# A nanobody against an MmcQ/YjbR family DNA-binding protein

The target was an MmcQ/YjbR family DNA-binding protein from Alteromonadaceae.

Target sequence: MNFEHFIQPFITSEELALSTMMGTSCLRFKGEFVSMYFAKEESLIVKLSPNRVNELIENGEGYEFNYTKKRFKEWVLIPLDFEESFGGYVDEAIDYAKLKVD

Starting nanobody, numbered sequentially along the chain: DVQLVESGGGLVQPGGSLRLSCAASESSFSRYSMAWYRQGPGEQRELVAVIRSDGGTWYADSVKGRFTISRDNAKNMVYLLMSNLRPEDTAVYYCNRLFSGPWGQGTQVTVSS

All structures and effects described here are computed predictions, and none was tested by experiment.

## Around the target's P9 and D91

The W58P/F99L mutant, modelled with the target, appeared to bind far more weakly than the starting design, which served as the first template. The nanobody's W58 in CDR2 had rested on target P9, and its F99 in CDR3 on target F6, P9 and F10. The mutant could not be placed reliably. Losing aromatic cover over this hydrophobic patch was a plausible cause, though neither substitution could be blamed individually.

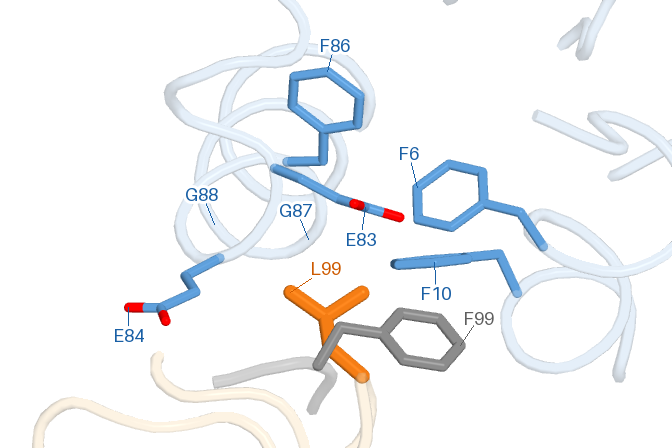
F99->L near target F6, F10 and E84, with the old side chain gray, the new one orange and target residues blue. In every panel, a dashed line is a polar contact in that particular model; the text follows the consensus of the predictions, so the two can differ.

Predicted binding by the W58R mutant trailed that of the template. The arginine still lay against target P9, and added contact with Q8 and a hydrogen bond to the I11 backbone. These apparently did not replace the broad, flat face that tryptophan offers a proline ring.

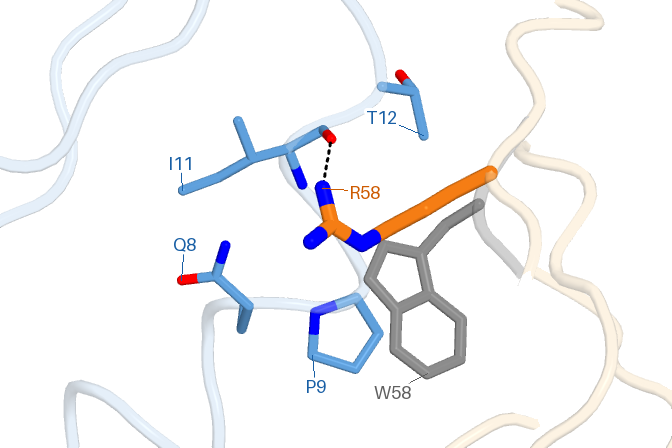
W58->R beside target Q8, P9, I11 and T12.

R31Q, in CDR1, left the nanobody an equivalent binder in the prediction. The arginine had only grazed target D91, and the glutamine grazed D91 and E92. Its positive charge seemed to contribute little from this peripheral position, and R31 was retained.

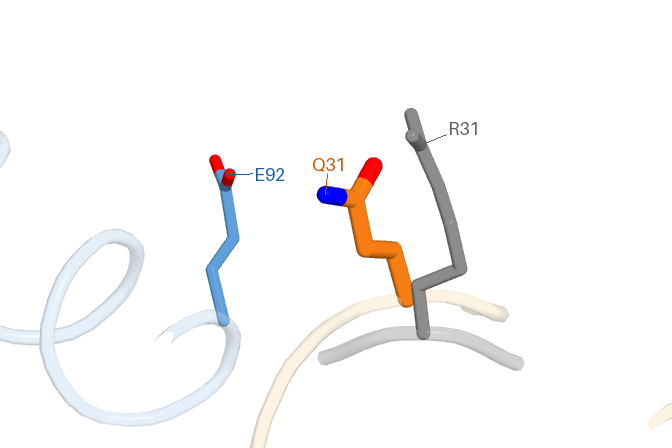
R31->Q beside target E92.

The modelled interaction of the S33T/W58R mutant lost a great deal of strength, and no dependable pose emerged. In the template, S33 of CDR1 hydrogen-bonded to target D91 through its backbone and side chain. Since W58R alone had cost less, threonine's extra methyl group may have disturbed this arrangement, although S33T was never tried alone.

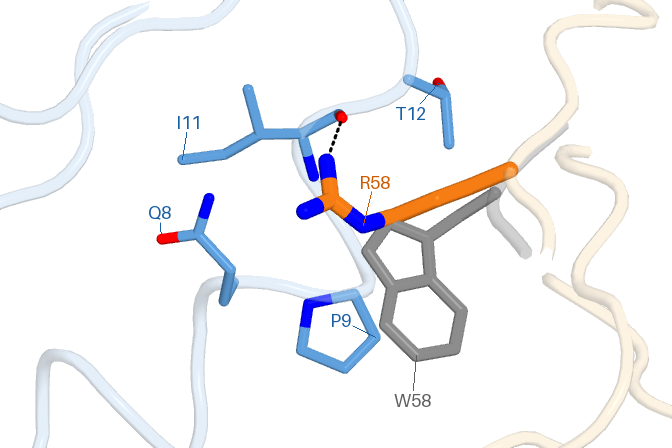
W58->R, from the S33T/W58R mutant, near target Q8, P9, I11 and T12.

## CDR3 and the target's F6, F10 and E84

In the modelled complex, the G101S mutant looked like a stronger binder. The nanobody's glycine had only brushed target E84, whereas the serine hydrogen-bonded to it. A small hydroxyl donor suits a nearby carboxylate, and this bond probably explained the gain. The mutant became the template.

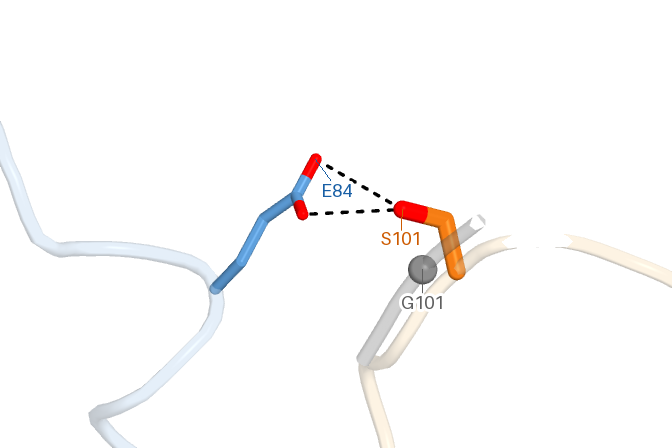
G101->S beside target E84.

Predicted binding by the F99Y/S100G mutant surpassed that of the new template. The nanobody's Y99 kept an aromatic ring against target F6 and F10, gave up packing against P9, and gained a hydrogen bond to the F6 backbone. S100 had scarcely reached target E84, and G100 made no lasting contact. The tyrosine's bond was the visible gain, but glycine might also have eased the loop's conformation, so the credit could not be divided. Both substitutions joined S101 in the template.

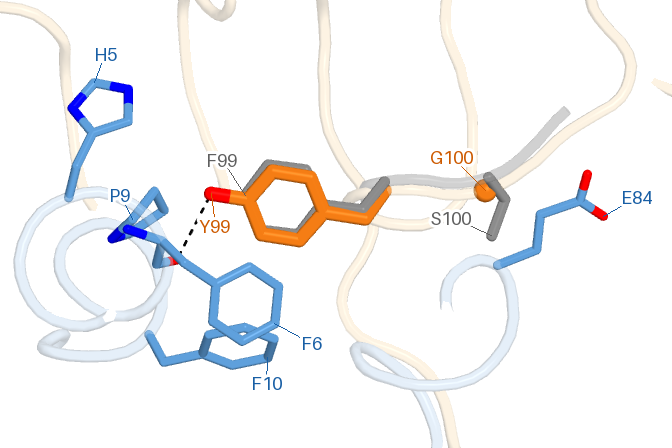
F99->Y and S100->G near target H5, F6, P9, F10 and E84.

## CDR2 and CDR3 along the target's helices

Relative to this template, D54Q/T57S made a poorer predicted binder. The nanobody's D54 in CDR2 had formed a salt bridge with target K98, which the neutral glutamine merely skimmed. Position 57 stayed at the fringe of target T12 with either side chain, making the lost charge pair the likelier cause.

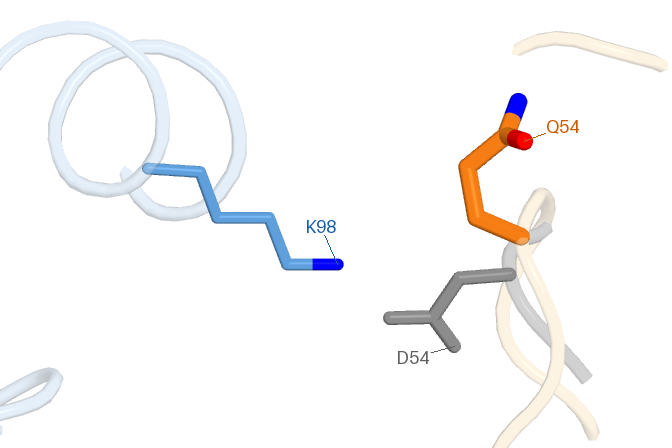
D54->Q beside target K98.

The computed interaction of the Y99S/S101D mutant weakened sharply, leaving no trustworthy pose. Serine removed the nanobody's ring from target F6 and F10, while aspartate put a negative charge where S101 had bonded to target E84. Lost packing, charge repulsion or both could have been responsible.

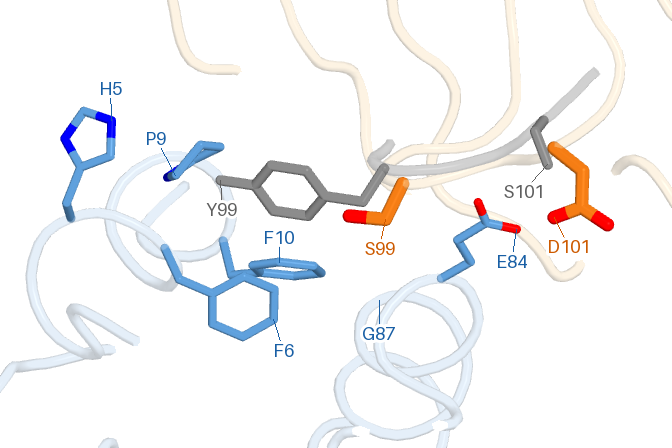
Y99->S and S101->D near target F6, P9, F10 and E84.

The V50I mutant was modelled as a much weaker binder. The nanobody's V50 in CDR2 had been in marginal contact with target P9, and isoleucine packed against it. The contacts did not explain so large a loss. Perhaps the extra bulk crowded a proline already covered by the nanobody's L47, W58 and L98.

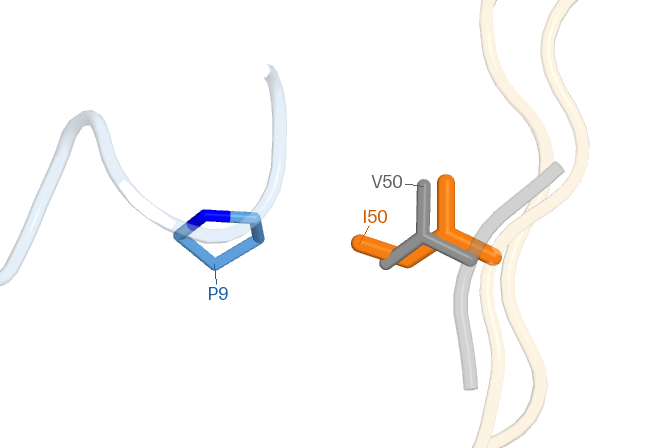
V50->I beside target P9.

Predicted binding by the D54N/L98R mutant fell far behind the template's, and its placement was uncertain. Asparagine removed the charge that paired with target K98. Arginine replaced the CDR3 leucine lying on target P9 and F10, a greasy surface where a charge would be costly to bury. Their separate effects remained unknown.

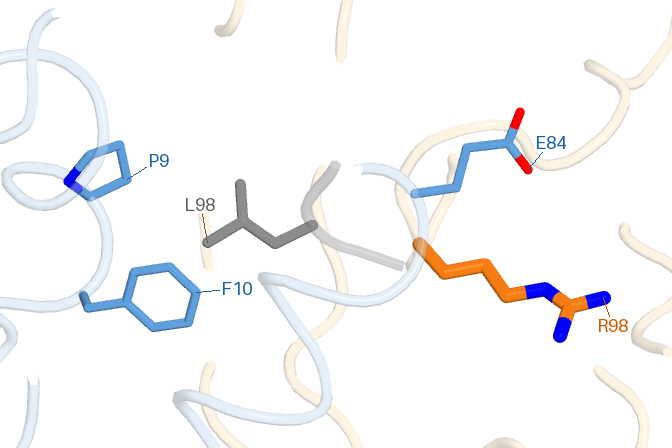
L98->R, with the mutant laid onto the earlier design's pose, near target P9, F10 and E84.

R52E made the nanobody a far poorer predicted binder, with no convincing pose. R52 of CDR2 had lain along target T12 and I94 and formed salt bridges with D91 and D95, despite the like charge of nearby K98. Glutamate shortened the side chain and presumably turned attraction to those aspartates into repulsion.

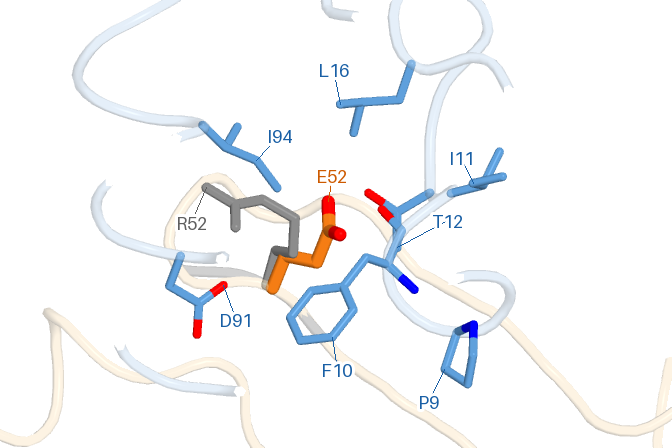
R52->E, with the mutant laid onto the earlier design's pose, near target T12, D91 and I94.

The modelled interaction of the L98Y/Y99F mutant lost much of the template's strength. The nanobody's Y98 packed against target F6, P9 and F10 and took over the hydrogen bond to the F6 backbone, while F99 kept F6 but traded F10 for E83. Elsewhere, the nanobody's V50 closed onto target P9, and its R52 lost the salt bridge to D95. Phenylalanine at 99 had been accommodated in the starting design, so the larger ring at 98 may have shifted the fit, though it was not tested alone.

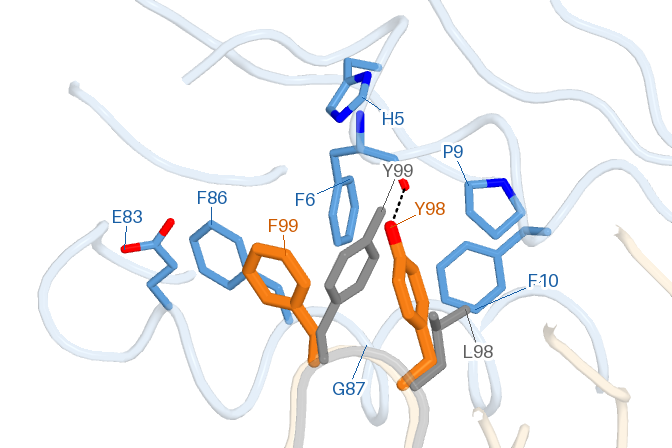
L98->Y and Y99->F near target F6, P9, F10 and E83.

## CDR2 and the target's T12 and K98

The D54Q/G56E mutant appeared weaker than the template when modelled with the target. The nanobody's Q54 had no stable contact, but E56, replacing a glycine that had just reached target T12, hydrogen-bonded to T12 and picked up the salt bridge with K98. Moving the charge along the loop apparently did not make up for D54, possibly because a longer side chain costs more to immobilize or because the loop needed its glycine.

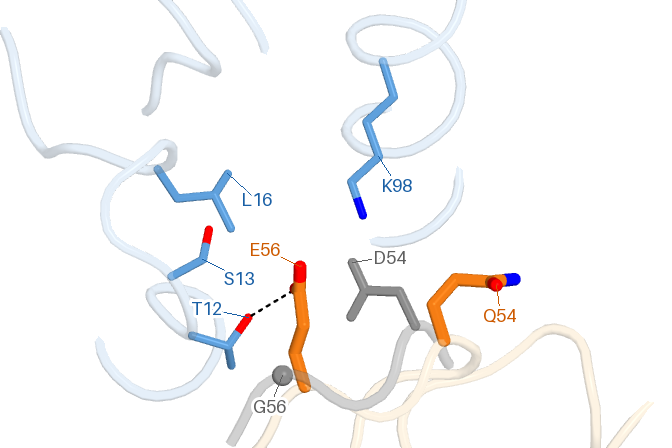
D54->Q and G56->E near target T12, S13, L16 and K98.

Predicted binding by the D54H mutant lagged far behind that of the template. The salt bridge to target K98 disappeared, and the histidine only glanced off D95 and K98. This lone substitution supported a need for aspartate, which every mutant at position 54 had suggested. The ring's bulk may have deepened the loss.

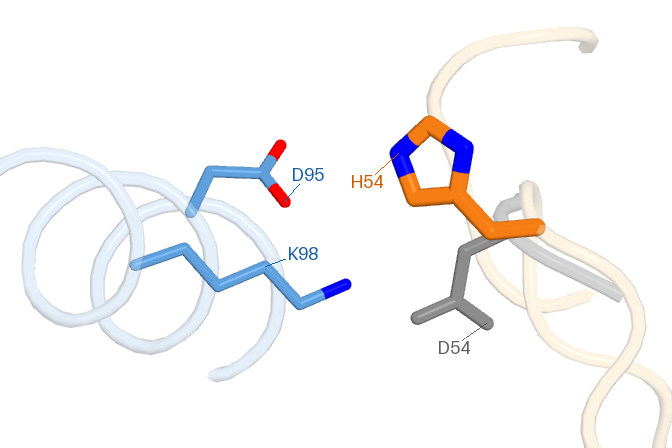
D54->H near target D95 and K98.

G56L yielded a poorer binder in the prediction. The nanobody's leucine made only fleeting contact with target T12 and S13, little more than glycine had, so the contacts offered no clear explanation. As with E56, a side chain here may have strained a turn suited to glycine.

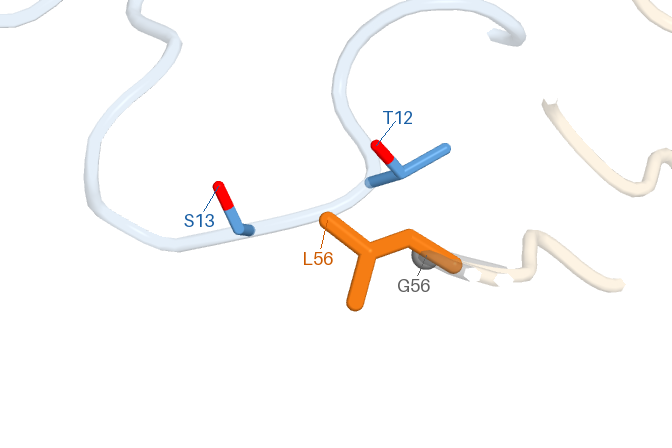
G56->L near target T12 and S13.

## CDR1 and the target's D91

The computed interaction of the S33Y mutant lost strength against the template. The nanobody's tyrosine gave up serine's hydrogen bonds to target D91, instead bonding to the F10 backbone and packing against F10, T12, D91 and I94. Neighbouring Y32 gained contact with target D91 and D95, including a hydrogen bond to D95. However, the nanobody's R52 lost its packing against T12 and I94 and its salt bridge to D91. The ring seemed to have taken the arginine's place, and the new contacts did not repay the loss.

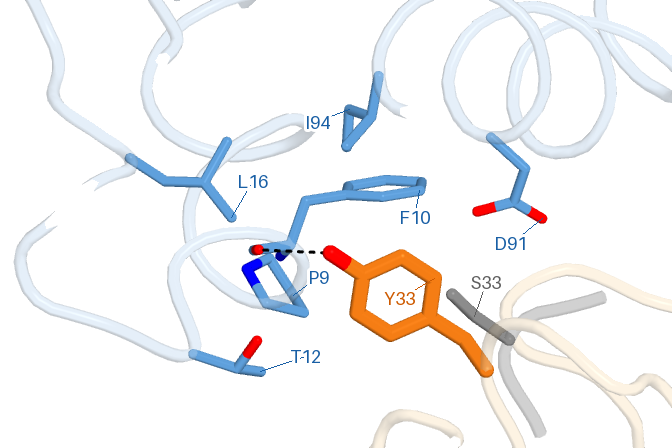
S33->Y among target F10, T12, D91 and I94.

## The resulting interface

The best design carried F99Y/S100G/G101S, all in CDR3. It had a confidently modelled interface and was predicted to bind far better than the starting nanobody.

Final sequence: DVQLVESGGGLVQPGGSLRLSCAASESSFSRYSMAWYRQGPGEQRELVAVIRSDGGTWYADSVKGRFTISRDNAKNMVYLLMSNLRPEDTAVYYCNRLYGSPWGQGTQVTVSS

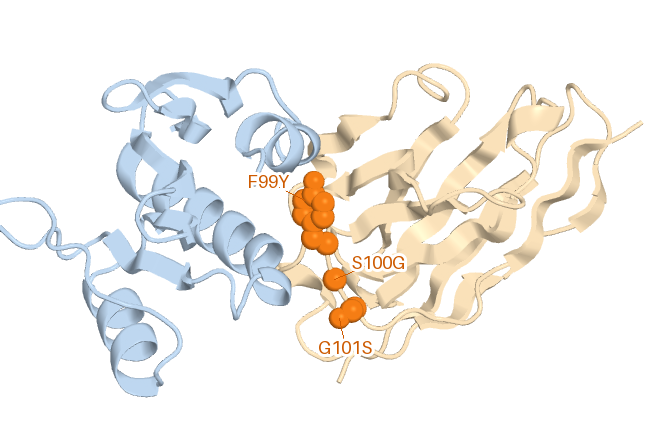
The whole final complex, with the target pale blue, the nanobody pale orange and the side chains that differ from the start as orange spheres.

The predictions favored close hydrophobic cover of the target's F6, P9 and F10, supplied by the nanobody's L47, W58, L98 and an aromatic residue at 99. The preferred form was Y99, bonded to the target's F6 backbone and accompanied by G100. Beside it, they favored a small hydrogen-bond donor, S101, facing target E84.

Along the target's D91 to K98 stretch, they favored a small S33 bonded to D91, a long, positive R52 pairing with D91 and D95, and a short, negative D54 pairing with K98. The nanobody's Y32 also rested on target G88, while position 31 tolerated glutamine.

The predictions argued against reversing the charge at 52, removing it at 54, replacing W58, or adding bulk at 33, 50 or 56. Less certainly, because these came only in pairs, they disfavored a charged or larger residue at 98, a non-aromatic one at 99 and an acid at 101. Extra contacts were repeatedly a poor trade when they displaced these established ones.